Biochemist: The target is a bacterial DUF4143 domain-containing protein: MSKETISQYIQLLEKSFVIFRLPPFSRNLRNELSKLRKIYFIDLGIRNALIKNFNPLNLRTDVEAPWENFLIIERMKNNMTGDRYVNSYFWRTHQQQELDYLEEADGRLIAYEFKWRSGTWRPPKAFSAAYPGSSSALIHQENYFEFLELYD

The starting minibinder is: DEPIPFVQKYDKDIGLNILIGTFTDKKGNKWTLILIFYFGKGTDKIVKAVKKLLKKYGERVIVVVVFFSFDQAYDFLKKLNHERVEVLWADLN

Computed backbone of the complex, before any changes:
């Protein structure tokens, strides 16, 4: 299967379901993990419709767009439209340590966590040890304005 | 380009609902594109299902599986790693 055919069906999937795909961050992963892509839906209505249609439990509770999905999508839209070259990733290890969202830009690596309420969060110790020059931030309802670059 | 018109179908051979569509590559070859949103337990059923779909639809089929658990997606890839199978995952919440 050609690289052109792969690119074509990926673009068609992304347009048909209005998604972004994130690759894993880390060169220590096995070949299997390197093929995984995490997706986020640009249109949360599509996400909710797909879950309702294909989830056999068919929960009646309205699952509003998760706070994380909203923030990541709006951040990635901003990165695409502002002349910034930002690479976006998820991070996982064999020991089930996880970071949901990472950005790499200008030689800097930044780990993000998303919570509705403010609080404390630190990345896994294994991440901090592997990438000691990295920074991290908790994004919540009191500071998301800066993360999304919403200014007067 | 324009979105692929997917049709939802219950496939009796695999016991799952699928979204199925087609596209034509730049050489004029027609491909079948199958998408599965998998909410089931474990991975053995979906591994068997994907193998059956690859056989049923021949050489010009791509199967995309979306899991809602990282662990299931990773376990699936350990059991089935095929060039015409794309594995995606999303958080459920």
């Amino acid at each position: 299967m050609s690289k052109e055919t792969i690119s074509q069906y990926i673009q068609l999937l992304e347009k048909s379901f209005v998604i972004f795909r994130l690759p894993p961050f880390s060169r220590n992963l096995r070949n299997e993990l390197s093929k995984l892509r995490k997706i986020y839906f640009i249109d949360l209505g599509i996400r909710n419709a797909l879950i309702k249609n294909f989830n056999p439990l068919n929960l009646r509770t309205d699952v509003e767009a998760p706070w994380e999905n909203f923030l990541i999508i709006e951040r990635m839209k901003n990165n695409m439209t502002g002349d910034r070259y930002v690479n976006s990733y998820f991070w996982r290890t064999h020991q089930q340590q996880e970071l949901d969202y990472l950005e790499e830009a200008d030689g800097r690596l930044i780990a993000y966590e998303f919570k509705w309420r403010s609080g404390t969060w630190r990345p896994p110790k294994a991440f901090s040890a592997a990438y000691p020059g990295s920074s991290s931030a908790l994004i919540h309802q009191e500071n998301y304005f800066e993360f999304l670059e919403l200014y007067d | 380009d324009e979105p692929i018109p997917f049709v939802q179908k219950y496939d009796k051979d695999i016991g799952l609902n699928i979204l199925i569509g087609t596209f034509t590559d730049k050489k004029g070859n027609k491909w079948t594109l199958i998408l599965i949103f998998y909410f089931g337990k474990g991975t053995d059923k979906i591994v068997k299902a994907v193998k059956k779909l690859l056989k049923k639809y021949g050489e010009r089929v791509i199967v995309v599986v979306v899991f809602f658990s990282f662990d299931q997606a990773y376990d699936f890839l350990k059991k089935l790693n095929h060039e015409r199978v794309e594995v995606l995952w999303a958080d459920l919440n």

Where do they meet?

Structural biologist: The binder's sheet covers a hydrophobic surface formed by target Leu13, Phe17, Leu50, Ile51 and Phe54. Its last strand pairs with target Arg37 and Ile39, and a binder helix lies against target Leu33 and Leu36. All structures and binding effects here are computed, not measured.

Biochemist: What's the binding verdict on K26L/N81F/V87Q?

Structural biologist: Unfavorable: predicted binding is much weaker. Originally, Lys26 is peripheral, Asn81 hydrogen-bonds to target Lys35, and Val87, on the pairing strand, touches target Leu36. Polar glutamine may suit that leucine poorly, but the variant has no reliable pose, so the cause is uncertain.

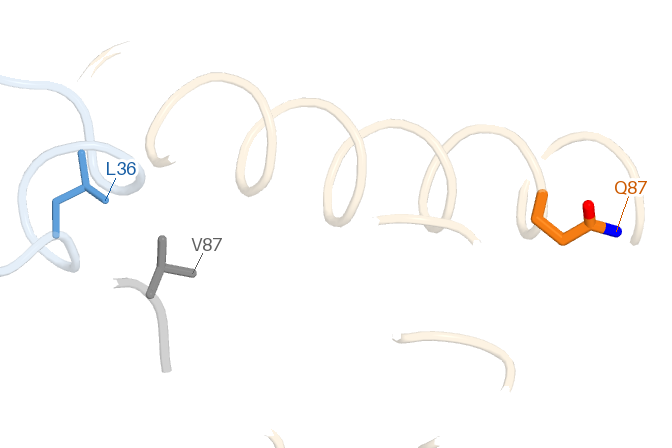
V87Q near target Leu36, with the variant overlaid on the earlier pose; old side chains are gray, new ones orange and target residues blue. Dashes in these pictures mark polar contacts in a single prediction; the text follows the consensus of the predictions, so the two can differ.

Biochemist: Does F37L/N93Q compromise recognition of the target?

Structural biologist: No, predicted recognition is essentially unaffected. In the sheet, Leu37 keeps phenylalanine's contacts with target Leu50 and Phe54 but no longer reaches Phe17, so a smaller hydrophobe seems adequate. Terminal Gln93 only grazes the target. The starting design remains the parent sequence.

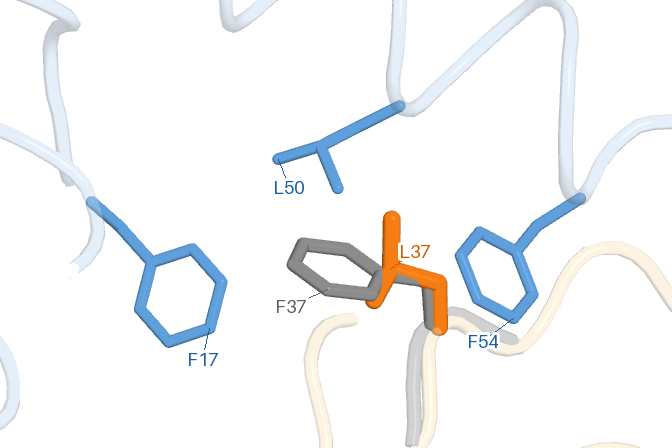
F37L with target Phe17, Leu50 and Phe54.

Biochemist: Would you expect N17H/F39H to help this binder engage the target?

Structural biologist: No, modelled engagement seems unaffected. Strand residue 17 loses touch with target Phe54, while the more polar loop residue His39 keeps Phe54 but gives up Ile51 and Asn55. The contacts don't explain why these losses cost so little.

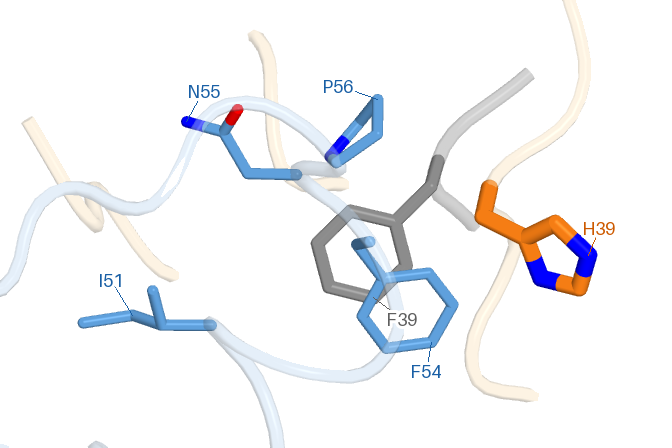
F39H with target Ile51, Phe54 and Asn55.

Biochemist: Tell me if P3K/F37L/L92G compromises binding.

Structural biologist: It doesn't; it strengthens predicted binding, and this becomes the parent sequence. In the opening loop, Lys3 adds target Lys15 to proline's contact with Ser16. Leu37 behaves as before. Gly92 gives up target Ile51, which binder Phe68 now touches. Glycine may let the tail settle better, but no mutation is isolated.

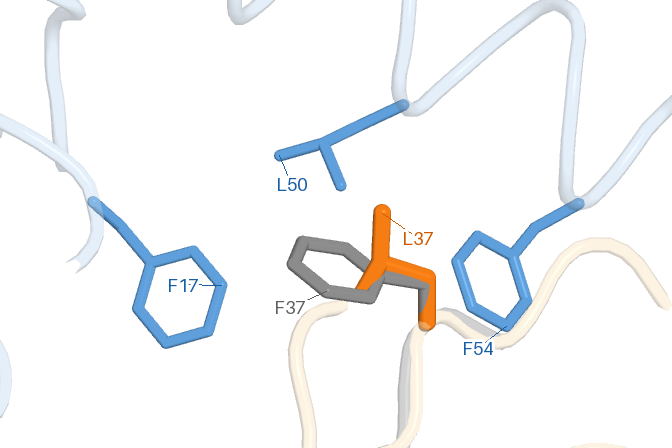
F37L beside target Phe17, Leu50 and Phe54.

Biochemist: What consequence does N17T/L37S/W89Y have for binding?

Structural biologist: Predicted binding becomes weaker. Thr17 still meets target Phe54, and Tyr89 preserves the strand pairing while adding contacts with target Leu36 and Arg37. Ser37 loses target Leu50. A small hydroxyl side chain covers that greasy patch poorly, making it a plausible culprit.

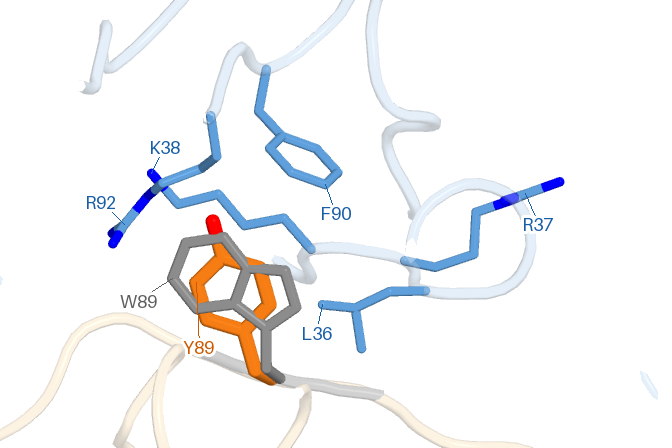
W89Y with target Leu36, Arg37, Lys38 and Phe90.

Biochemist: In what direction, if any, would K3Y/L35R move binding?

Structural biologist: Downward, in the prediction. Tyr3 keeps target Ser16 but loses Lys15. In the sheet, Arg35 retains leucine's contact with target Phe17 and hydrogen-bonds to Ser16, while binder Ile4 loses its own bond to that serine. Placing a charge against a hydrophobic surface may cost more than the new bond returns.

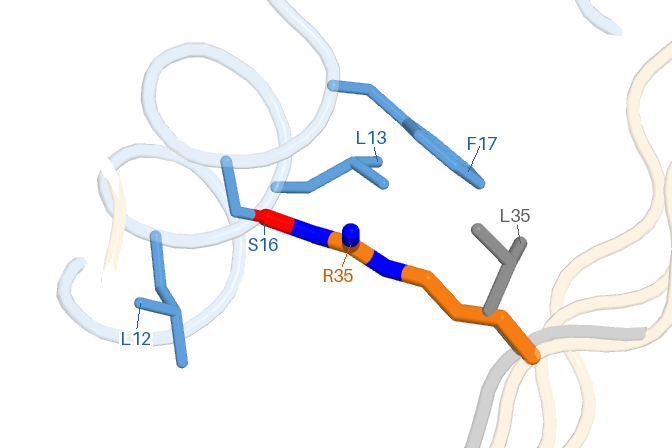
L35R with target Leu13, Ser16 and Phe17.

Biochemist: What's the verdict on K3S/S69T?

Structural biologist: Indifferent: no real change is predicted. Ser3 lets go of target Lys15 and Ser16, and neighboring Ile4 loses its contacts too. Loop residue 69 makes no lasting contact either way. Lys3 looks dispensable here, though it stays in the parent sequence.

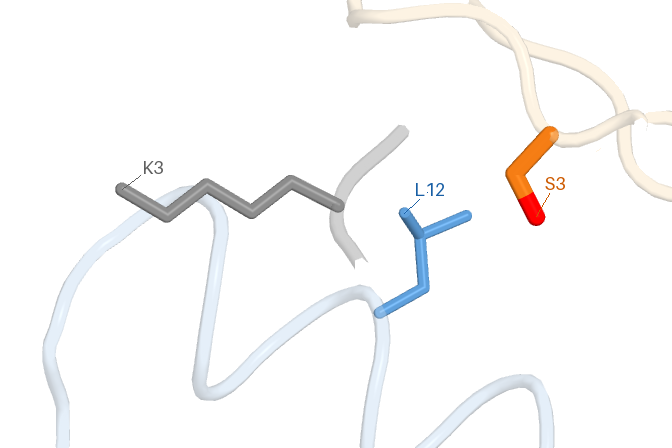
K3S near target Leu12, with the old binder overlaid on the new pose.

Biochemist: Does I18V/L19N compromise recognition?

Structural biologist: No, modelled recognition is about the same. Strand residue 18 hardly participates. Leu19 rests against target Phe17 and Phe54, whereas polar Asn19 merely brushes Phe54. The contacts leave this tolerance unexplained.

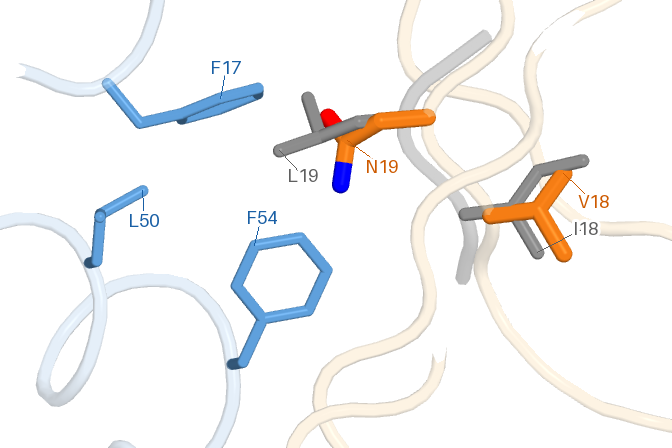
L19N and I18V with target Phe17, Leu50 and Phe54.

Biochemist: Would you expect L19H/N81Y/N93D to help engagement?

Structural biologist: No, predicted engagement hardly moves. His19 keeps both target phenylalanines. Tyr81 trades the hydrogen bond to target Lys35 for packing against it and Asn31. Asp93 brings a like charge beside target Asp62. Small gains and penalties may cancel.

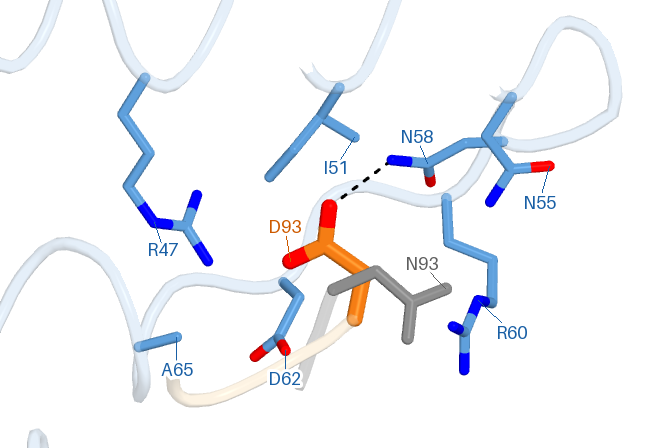
N93D with target Asn55, Asn58, Arg60 and Asp62.

Biochemist: Tell me if F6V/L35F/L37E compromises binding.

Structural biologist: Yes, predicted binding is compromised. In the opening loop, Val6 loses target Ser16 and Phe17, while Phe35 keeps Phe17 and adds Leu13. Glu37 still lies against target Leu50 and Phe54, which offer its charge no partner. That mismatch may echo the serine variant, although both carry other mutations.

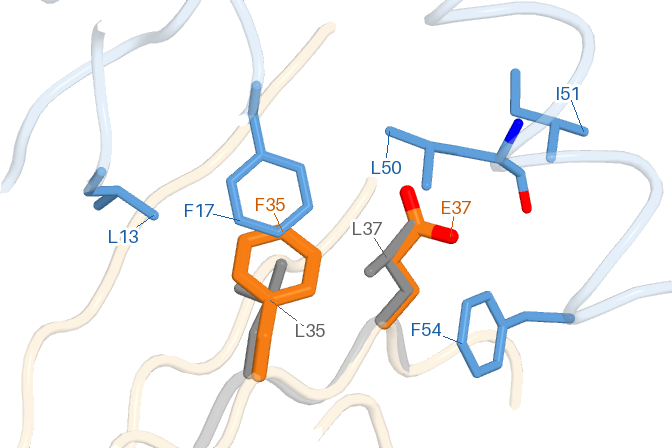
L37E and L35F with target Leu13, Phe17, Leu50 and Phe54.

Biochemist: What consequence does E2I/A73E have for binding?

Structural biologist: Essentially none is predicted. Residue 2 stays peripheral. On the helix, Glu73 reaches further than alanine, touching target Leu36 and forming a salt bridge with Arg92. Binder Phe70 meanwhile loses target Leu33 and Leu36, perhaps offsetting the gain.

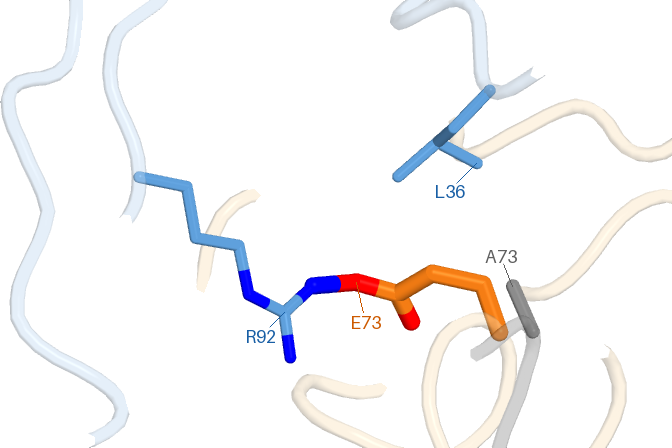
A73E with target Leu36 and Arg92.

Biochemist: In what direction, if any, would K3S/G92A move binding?

Structural biologist: Downward, computationally. Ser3 again loosens the opening loop, but that was tolerated earlier, so suspicion falls on Ala92. Like glycine, it only skims target Arg47, Asp62 and Ala65. Contacts don't explain the drop; the tail may need glycine's backbone freedom.

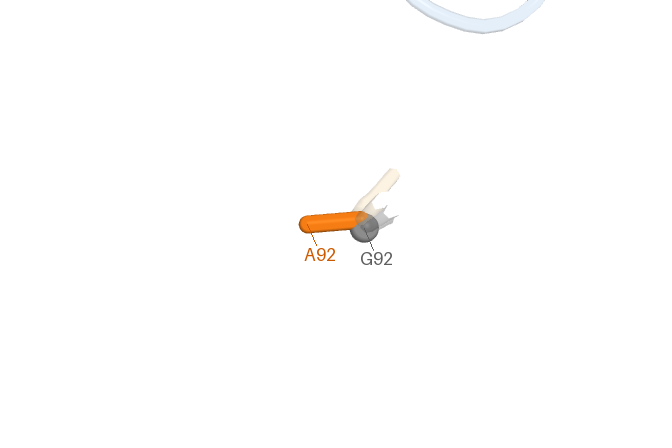
G92A, with no target residue near enough to be drawn.

Biochemist: What's the binding verdict on F6Q/D91T?

Structural biologist: Favorable: stronger predicted binding, giving a new parent sequence. Gln6 loses target Ser16 and Phe17. Just past the pairing strand, Asp91 forms a salt bridge with target Lys38 but sits near negatively charged Glu68. Thr91 gives up the bridge, hydrogen-bonds to Glu68 and keeps the backbone bond to target Arg47. Relieving that repulsion is the likelier source of the gain.

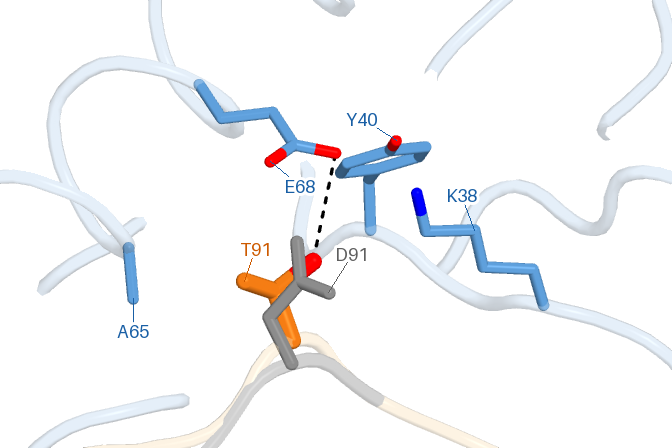
D91T with target Lys38, Ala65 and Glu68.

Biochemist: Does L19H/G92L compromise recognition?

Structural biologist: Yes, predicted recognition is severely compromised. His19 now loses target Phe17 and Phe54. Leu92 gains target Ile51 and a backbone bond to Arg47, but binder Phe39 loses Ile51. Since His19 was tolerated earlier, a side chain at 92 again looks suspect, though the parent sequence has changed since then.

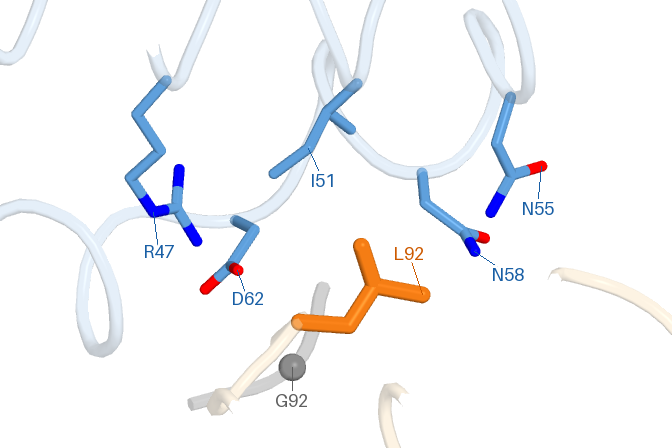
G92L with target Arg47, Ile51 and Asp62.

Biochemist: Would you expect F68A/L77F to help engagement?

Structural biologist: No, it should hinder engagement, according to the prediction. Shrinking loop residue Phe68 to alanine removes its contact with target Ile51. On the helix, Phe77 meets target Glu32 and Leu36 just as leucine does. Either lost hydrophobic cover or added bulk could be responsible.

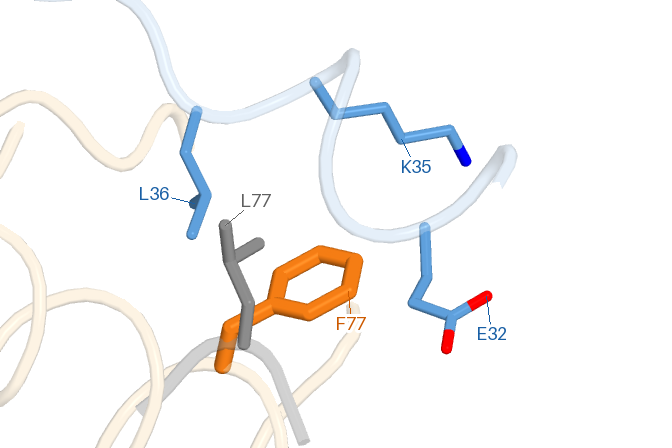
L77F with target Glu32, Lys35 and Leu36.

Biochemist: Tell me if Q6F/N93Q compromises binding.

Structural biologist: It doesn't; predicted binding strengthens, and the variant becomes the parent sequence. Phe6 regains target Ser16 and Phe17, and binder Lys3 recovers its contacts. Gln93, longer than asparagine, hydrogen-bonds to target Asn58. N93Q appeared in a neutral variant earlier, so the restored ring may matter more, or the altered tail may now position glutamine better.

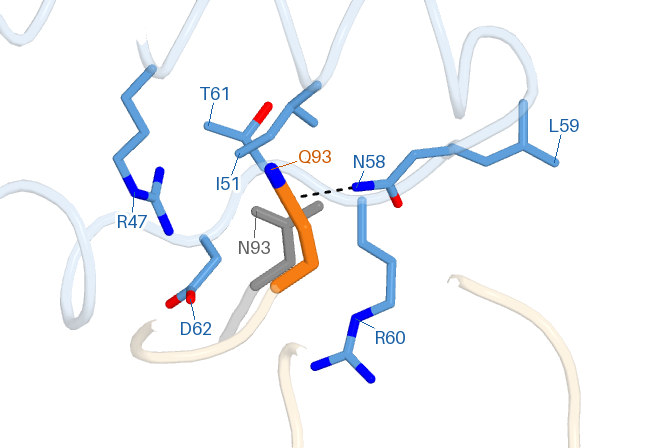
N93Q with target Arg47, Asn58 and Asp62.

Biochemist: What consequence does L19Y/L33W have for binding?

Structural biologist: Predicted binding becomes weaker. Both sheet residues touch more: Tyr19 adds target Leu50 and a hydrogen bond to Asn53, and Trp33 extends beyond target Leu13 to Tyr9, Leu12 and Phe17. But binder Gln8 loses target Phe54, and binder Phe6 loses Ser16. The larger rings may crowd their neighbors.

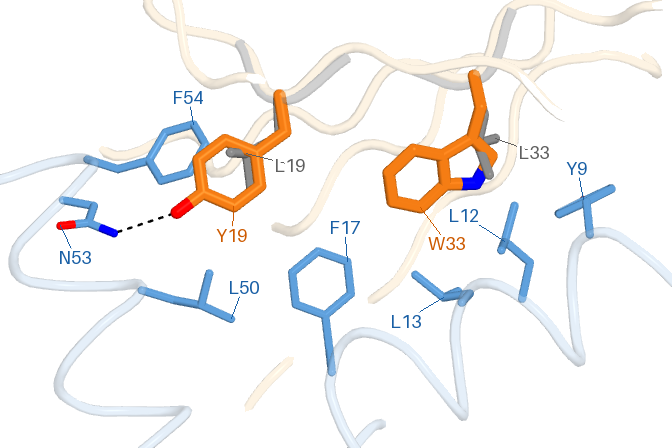
L19Y and L33W with target Tyr9, Leu13, Phe17, Asn53 and Phe54.

Biochemist: In what direction, if any, would F6Y/A90I move binding?

Structural biologist: Downward, as modelled. Tyr6 keeps target Ser16 and Phe17, with no new bond from its hydroxyl. On the pairing strand, Ile90 adds target Phe41 to alanine's contact with Ile39, while binder Trp89 loses target Leu36. Extra bulk may shift the strand, but neither mutation is isolated.

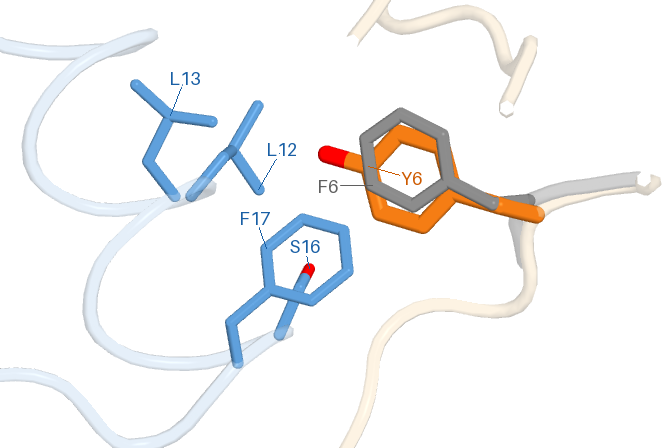
F6Y with target Leu12, Leu13, Ser16 and Phe17.

Biochemist: Which design comes out best overall?

Structural biologist: The one carrying P3K/F37L/D91T/L92G/N93Q, with a confidently modelled interface and far better predicted binding than the start: DEKIPFVQKYDKDIGLNILIGTFTDKKGNKWTLILILYFGKGTDKIVKAVKKLLKKYGERVIVVVVFFSFDQAYDFLKKLNHERVEVLWATGQ

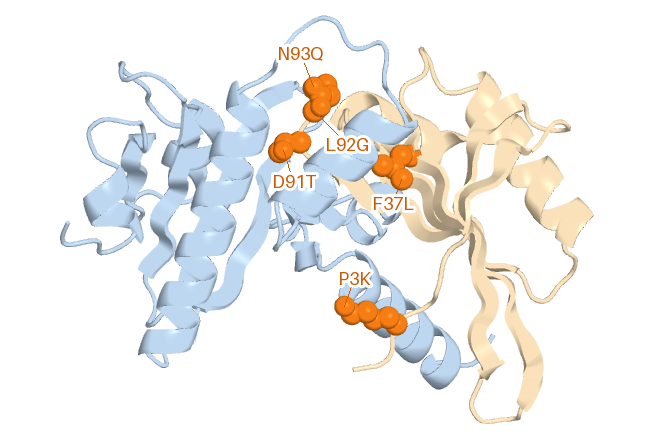
The final complex, with the target pale blue, the binder pale orange and side chains that differ from the start as orange spheres.

Biochemist: So what does this target want from a binder?

Structural biologist: The predictions favor broad hydrophobic cover without crowding. Binder Phe6, Leu33, Leu35 and Leu37 span target Leu13, Phe17, Leu50 and Phe54, with Phe68 against Ile51. Phe23 and Trp31 cover the target's first helix, and Phe70 and Leu77 flank target Leu36. The edge strand pairs through Trp89, with hydrophobic Val87 and small Ala90 alongside. In the tail, the predictions favor a neutral hydrogen-bonding residue at 91, near target Glu68, glycine at 92 and possibly glutamine at 93.

They disfavor variants with charge at 35, polar or charged residues at 37 or 87, large rings at 19 and 33 together, or an added side chain at 92. Because the mutations come in groups, these preferences are inferences, and extra contacts alone do not assure better predicted binding.